Client: What surface does this antibody Fv cover on BH3262, a protein from Halalkalibacterium halodurans?

Target sequence: MLNNTHKLGLLKDLLQGQDADQYMTLDQARQIDELTLAMMNDPNLSADVQATLESIQSKLEHNTSPFLASDVEQWLSELDHQ

Starting design: VH: EVQLVESGGGLVQPKGSLKLSCAASGFTFSLYEMNWVRQAPGKGLEWVARIVTFRDEVATYYADSVKDRFTISRDDSQSMLYLQMNNLKTEDTAMYYCVRQPLYDLDDDDDDYGEYWGQGTLVTVSA VL: DIQMTQSTSSLSASLGDRVTISCRASQDIIKMVNWYQQKPDGTVKVLIYYTDVLESGVPSRFSGSGSGTDYSLTISNLEQEDIATYFCQQYRKPNLTFGGGTKLEIK

Modelled complex:
Amino acid sequence: MLNNTHKLGLLKDLLQGQDADQYMTLDQARQIDELTLAMMNDPNLSADVQATLESIQSKLEHNTSPFLASDVEQWLSELDHQ
Amino acid sequence: EVQLVESGGGLVQPKGSLKLSCAASGFTFSLYEMNWVRQAPGKGLEWVARIVTFRDEVATYYADSVKDRFTISRDDSQSMLYLQMNNLKTEDTAMYYCVRQPLYDLDDDDDDYGEYWGQGTLVTVSA
Amino acid sequence: DIQMTQSTSSLSASLGDRVTISCRASQDIIKMVNWYQQKPDGTVKVLIYYTDVLESGVPSRFSGSGSGTDYSLTISNLEQEDIATYFCQQYRKPNLTFGGGTKLEIK
């Protein structure tokens, strides 16, 4: 079982990886969805991190629709300030 | 208790066909991604095929060595995983394992989402 | 496909030793690597996922490390039960691949 520090690290790695690849597989989309939902239930996360996770969740699509690079850049910056 | 029981292995001639089954129990089958992994006698592990379901979409992935000959499928209502193997070759001789891919814990208090392997079923392709 | 190379196919060590098993990916796998143990009876278990996270019930003498293309499994204080073959496996891409395995024997 991953703790929240490991989950956040994996999420950042997945976001960077799909941005570099310029596409998202169904498997990657599922992993991002599972990680964000698991972390969003933690009441100890800051409102800024929770808002970032919600933004990721709202823009998540199936395996052929990668995130915009500007969104990924913004999210990674926001997650790094925690 | 999580169980994965493979069946359908046996002796088959080259260019023949065989369908493997994996009966799953002890967990909510539809939540998990599933794999087939094989091991030829005296050799290492080789991933064969993977089936991923997310929302209302399904994707399947195959090792290059089996692509276009093997088809992975599942029946969530019966908790069954399948591998249809066509145009079999002698290099397909192996023990075939049904493998449940782990999930990330969606609730921090529950950590029973691990990977599980079945006992395997032997496929022998011989002229 | 991403190729996983375990350059050492077999390794001999003494009880109590510390051994390190290496695995190299053909491209950056961003720590998305698991380590598996296959006992002589054929039983396979995951030991470590995401480079360095121990699976529940795995002894703390097992550890993992690495980044980019280079990863390793370390076993400290070897015990008789550690006789097994060890495989790395990447999941960076949907087409999963295993390394060739490293067979560990105890002298």
């Amino acid at each position: 079982m991953l703790n929240n520090t490991h989950k956040l690290g994996l999420l950042k790695d997945l976001l960077q990886g799909q941005d570099a690849d310029q596409y998202m597989t169904l498997d990657q989309a599922r992993q991002i969805d599972e990680l964000t939902l698991a972390m969003m239930n933690d009441p100890n996360l800051s409102a800024d991190v929770q808002a970032t996770l919600e933004s990721i969740q709202s823009k998540l699509e199936h395996n052929t629709s990668p995130f915009l690079a500007s969104d990924v850049e913004q999210w990674l910056s926001e997650l790094d300030h925690q | 208790e999580v169980q994965l029981v493979e069946s359908g292995g046996g002796l088959v001639q080259p260019k023949g066909s065989l369908k493997l089954s994996c009966a799953a129990s002890g967990f909510t089958f539809s939540l998990y991604e599933m794999n087939w992994v094989r091991q030829a006698p005296g050799k290492g592990l080789e991933w064969v095929a993977r089936i991923v379901t997310f929302r209302d979409e399904v994707a399947t992935y195959y090792a290059d060595s089996v692509k276009d000959r093997f088809t992975i499928s599942r029946d969530d209502s019966q908790s069954m995983l399948y591998l249809q193997m066509n145009n079999l070759k002698t290099e397909d001789t192996a023990m075939y394992y049904c493998v449940r891919q782990p999930l990330y814990d969606l609730d921090d208090d529950d950590d029973d989402y691990g990977e599980y392997w079945g006992q395997g079923t032997l496929v022998t392709v011989s002229a | 496909d991403i190729q996983m190379t375990q350059s050492t196919s077999s390794l001999s060590a003494s009880l109590g030793d510390r051994v390190t098993i290496s695995c190299r990916a053909s491209q950056d796998i961003i720590k998305m690597v698991n380590w598996y143990q296959q006992k002589p009876d054929g039983t396979v278990k995951v030991l470590i996922y995401y480079t360095d996270v121990l699976e529940s019930g795995v002894p703390s003498r097992f550890s993992g490390s690495g980044s980019g293309t280079d990863y390793s499994l370390t076993i400290s204080n070897l015990e008789q039960e550690d006789i097994a073959t060890y495989f790395c496996q990447q999941y960076r891409k949907p087409n999963l691949t295993f390394g060739g395995g490293t067979k560990l024997e105890i002298k």

Consultant: A mostly helical face, mixing leucines such as L10, L26 and L35 with charged D13, D21, D27, R30, D33 and E34. Binder residues carry VH or VL, unlabelled ones are the target's, and numbering is sequential along each chain. Structures and binding changes alike are computed, not measured, reflecting how a model rates each variant's interface.

Client: What comes of VH A59→I with VL Y91→N?

Consultant: Predicted binding is weaker. VH A59 in CDR-H2 rested against L26, and VL Y91 in CDR-L3 grazed Q31. The variant cannot be placed reliably, so the cause is unclear.

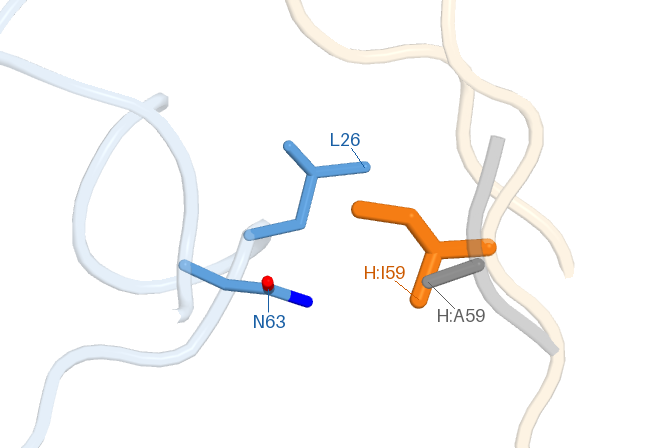
VH A59→I overlaid on the earlier pose near L26 and N63, with the old side chain gray, the new orange and target residues blue. Dashes in these pictures mark polar contacts in a single prediction; the discussion ignores those that don't recur across predictions.

Client: And VL Y91→W with VL R92→K?

Consultant: The modelled interaction is about unchanged, so the starting design stays. Tryptophan reaches L10, while lysine keeps the D21 salt bridge but leaves G17. VL K93 also loses its bridge to D21, so gains and losses may cancel.

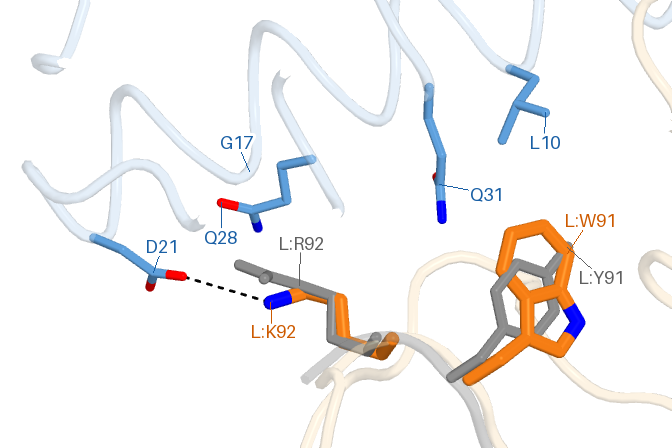
VL Y91→W and VL R92→K near L10, G17 and D21.

Client: What about VH E57→R and VL K31→R?

Consultant: The calculation favors them, making this the best design so far. VH R57 stays against L26 but leaves H62, and VL R31 in CDR-L1 only brushes D13, as lysine did. Contacts explain little here, though added positive charge may suit this acidic target.

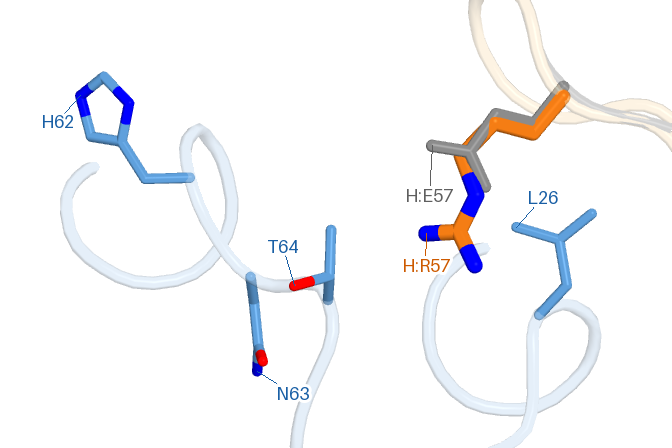
VH E57→R near L26 and H62.

Client: The next step is VH V52→W with VH Y104→V.

Consultant: By the model, that is far less likely to bind. VH V52 lay against L26 and D27, while VH Y104 in CDR-H3 touched L2, L10, Q31, E34 and L35. No dependable pose emerges; tryptophan may be too bulky, or valine too short.

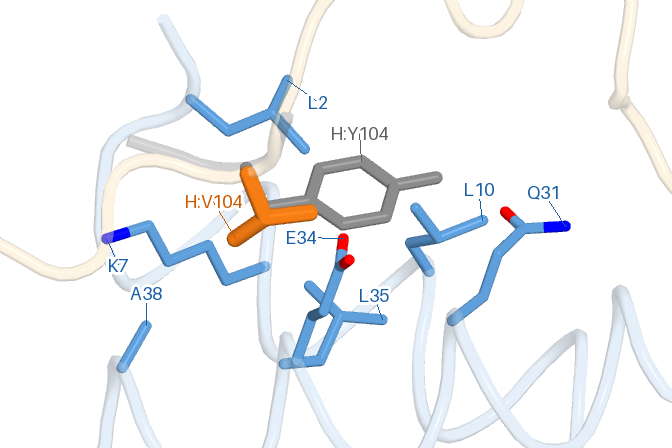
VH Y104→V near L10, Q31 and L35.

Client: How do VH R55→F and VH Y104→N fare?

Consultant: The modelled interaction gets weaker. Phenylalanine cannot replace arginine's salt bridge to D33 or its hydrogen bonds to the L60 and E61 backbone. Asparagine still hydrogen-bonds to Q31 and touches L35, but loses L2 and L10. Either substitution could be responsible.

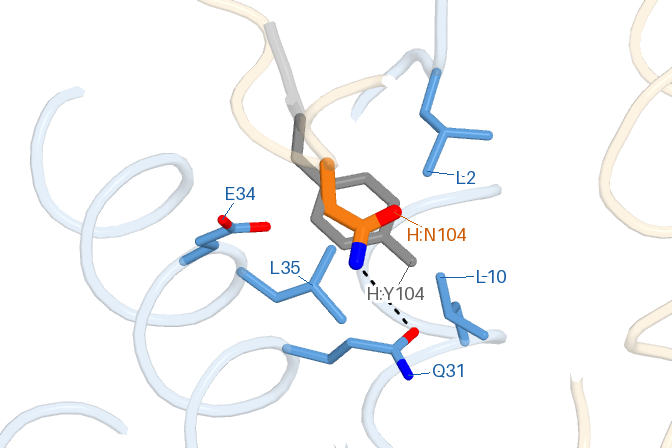
VH Y104→N near L2, L10 and Q31.

Client: And VH Y104→L with VL Y91→W?

Consultant: Predicted binding is stronger, and both are carried forward. Leucine gives up L2, L10 and the Q31 hydrogen bond, but nestles against Q31 and L35, its backbone bonding to E34. Tryptophan meets L10, which the VL tyrosine only skimmed. The pair may share this hydrophobic patch better.

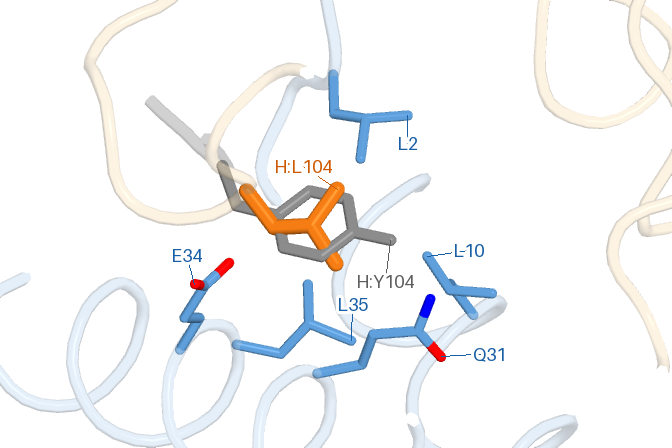
VH Y104→L near L10, Q31 and L35.

Client: What of VL R92→N with VL P94→K?

Consultant: They are inferior by the score. Asparagine loses arginine's D21 salt bridge and hydrogen bond to the G17 backbone. Lysine retains proline's T25 contact and adds a backbone hydrogen bond to D27, apparently too little compensation.

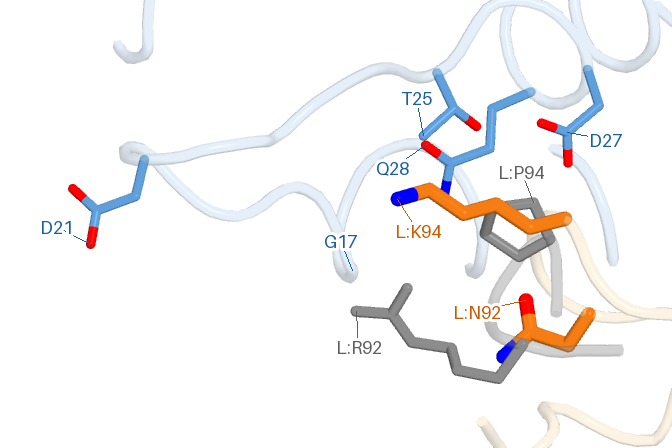
VL R92→N and VL P94→K near G17, D21, T25 and D27.

Client: Then VH L103→R with VL D52→S?

Consultant: The modelled interaction gets stronger, giving a new best design so far. VH L103 hardly reached R30 or E34; arginine forms a salt bridge with E34, plausibly outweighing repulsion from R30. In CDR-L2, VL D52 only grazed H6 and serine makes no lasting contact, though shedding negative charge may help.

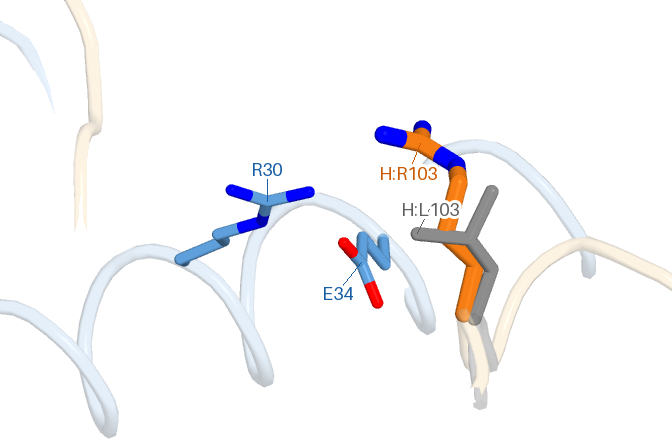
VH L103→R beside R30 and E34.

Client: How about VH F54→I and VL L54→M?

Consultant: The calculation strongly disfavors them. Isoleucine touches L26, A29, R30 and D33 just as phenylalanine did, but may fill the site less well. Methionine loses the backbone hydrogen bond between VL L54 and M1, which could also matter.

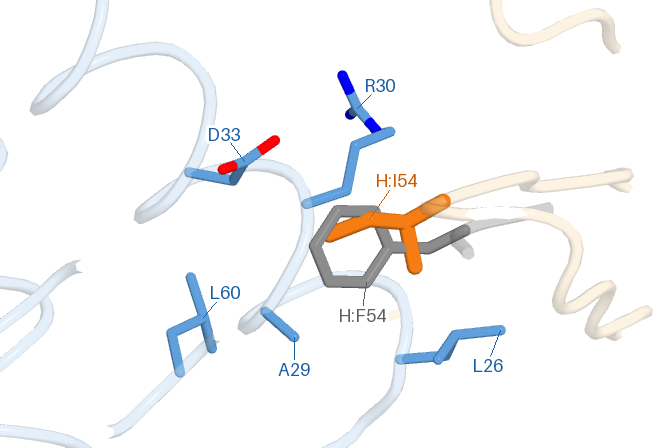
VH F54→I among L26, A29, R30 and D33.

Client: And VL R31→K with VL V53→Y?

Consultant: Predicted binding weakens. VL R31 by now has a salt bridge to D13, which lysine preserves. Tyrosine keeps valine's L2 and H6 contacts but loses M1, and the neighboring VL L54 hydrogen bond disappears. Perhaps the ring unsettles the target's N-terminus.

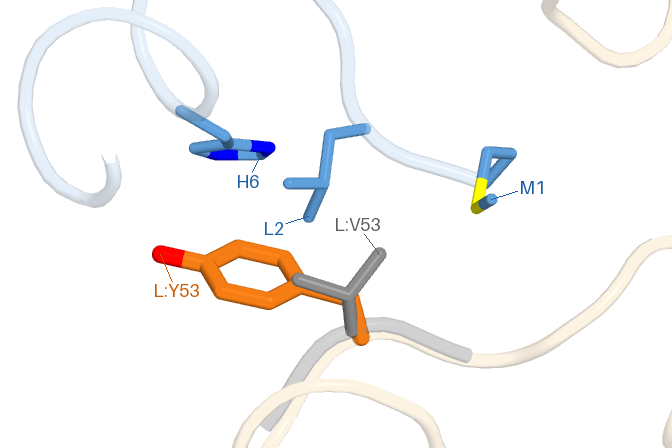
VL V53→Y near M1, L2 and H6.

Client: What happens with VH R55→H and VH R57→M?

Consultant: The variant is less likely to bind, by the model. Methionine adds H62 and N63 to the L26 contact, but histidine touches H62 instead of bonding to D33 and L60. As with phenylalanine there, the lost salt bridge is a plausible cost.

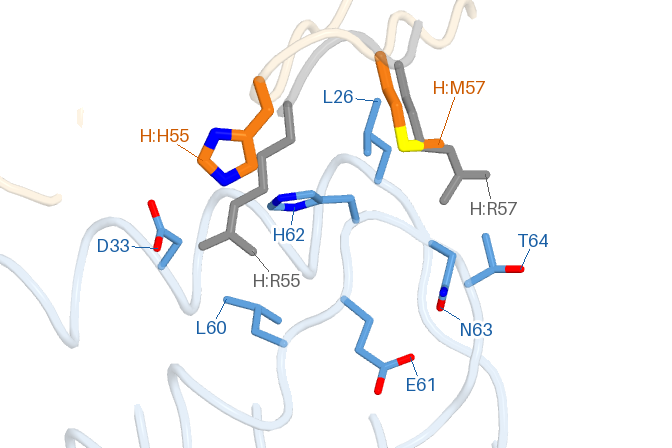
VH R55→H and VH R57→M near L26, D33, L60 and H62.

Client: Suppose we take VH L104→Y with VL W91→Y?

Consultant: This reversal is disfavored by the calculation. The VH tyrosine touches L2 and L10 but abandons leucine's Q31, E34 and L35 contacts, while the VL tyrosine scarcely reaches L10. That supports leucine and tryptophan as a pair, without separating their contributions.

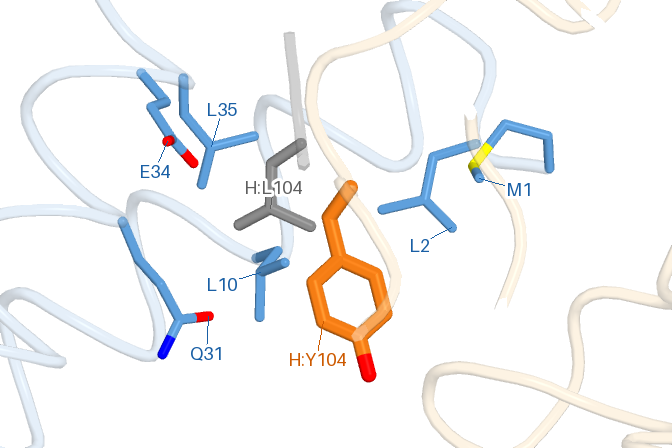
VH L104→Y near L2, L10, Q31 and L35.

Client: What about VH D108→Y and VL R31→L?

Consultant: Predicted binding is much weaker. Tyrosine in CDR-H3 touches M1 as aspartate did, while leucine cannot form a salt bridge with D13. That loss is the clearest suspect, although the ring may contribute.

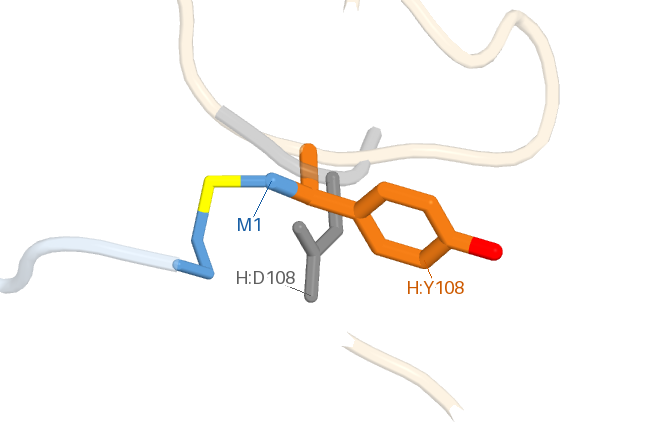
VH D108→Y beside M1.

Client: And VH E33→W with VH R50→S?

Consultant: The modelled interaction gets far weaker. VH E33 in CDR-H1 paired with R30, and VH R50 in CDR-H2 with D27. Tryptophan merely leans on D27 and serine makes no stable contact, suggesting that complementary charges matter here.

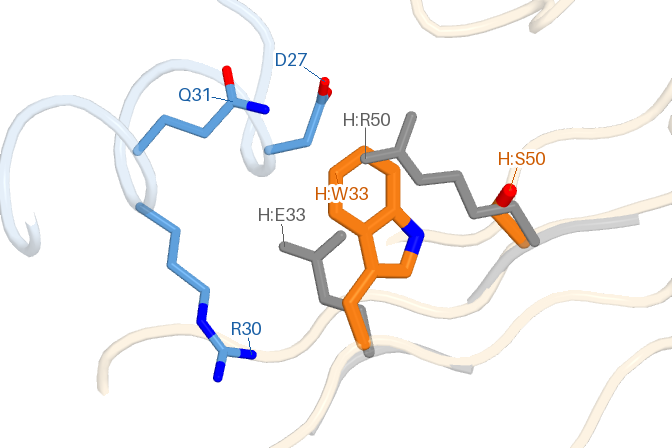
VH E33→W and VH R50→S near D27 and R30.

Client: How does VH R50→L with VH F54→L compare?

Consultant: It is inferior by the score. VH L50 loses the D27 salt bridge. VH L54 keeps phenylalanine's neighbors, as isoleucine did, so any benefit from the ring remains an inference.

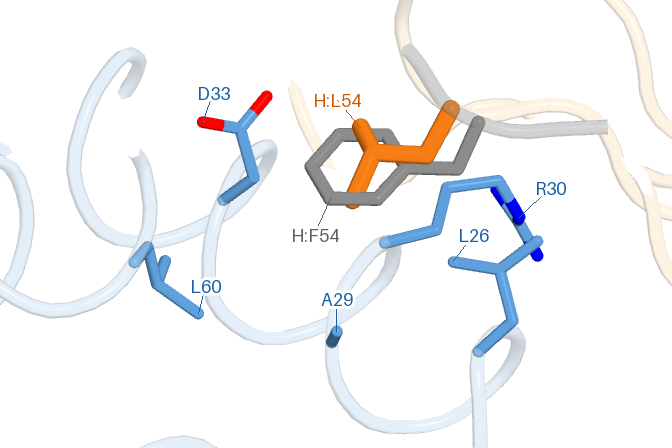
VH F54→L among L26, A29, R30 and D33.

Client: And VH D108→N with VL R92→P?

Consultant: By the model, binding becomes much less likely. Asparagine largely slips off M1. Proline loses arginine's bonds to G17 and D21, along with a backbone hydrogen bond to Q28. With no backbone NH and a rigid ring, it may also distort CDR-L3.

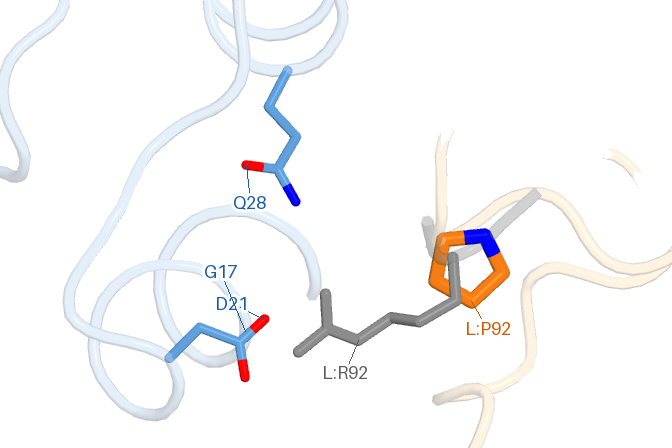
VL R92→P near G17, D21 and Q28.

Client: Which design comes out best overall?

Consultant: The one from the eighth step, with far stronger predicted binding than the start and a confidently modelled interface. It carries VH E57→R, VH L103→R, VH Y104→L, VL K31→R, VL D52→S and VL Y91→W.

Final design: VH: EVQLVESGGGLVQPKGSLKLSCAASGFTFSLYEMNWVRQAPGKGLEWVARIVTFRDRVATYYADSVKDRFTISRDDSQSMLYLQMNNLKTEDTAMYYCVRQPRLDLDDDDDDYGEYWGQGTLVTVSA VL: DIQMTQSTSSLSASLGDRVTISCRASQDIIRMVNWYQQKPDGTVKVLIYYTSVLESGVPSRFSGSGSGTDYSLTISNLEQEDIATYFCQQWRKPNLTFGGGTKLEIK

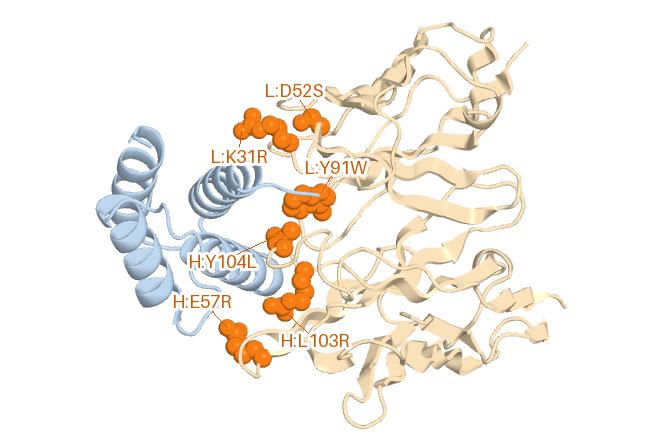
The final complex, with the target pale blue, the binder pale orange and side chains that differ from the start as orange spheres.

Client: So what does this target want from a binder?

Consultant: The predictions favor matched charges around hydrophobic contacts, though paired substitutions leave individual credit uncertain. Arginines suit the acidic residues: VH R50 for D27, VH R55 for D33, VH R103 for E34, VL R31 for D13 and VL R92 for D21. VH E33 complements R30. Nonpolar VH L104 and VL W91 cover L10 and L35, while aromatic VH F54 lies between L26 and R30.

The predictions argue against neutralizing those salt bridges, putting proline at VL R92, or replacing the VH F54 ring with an aliphatic side chain. More tentatively, they favor keeping VH V52, VH A59 and VL V53 small.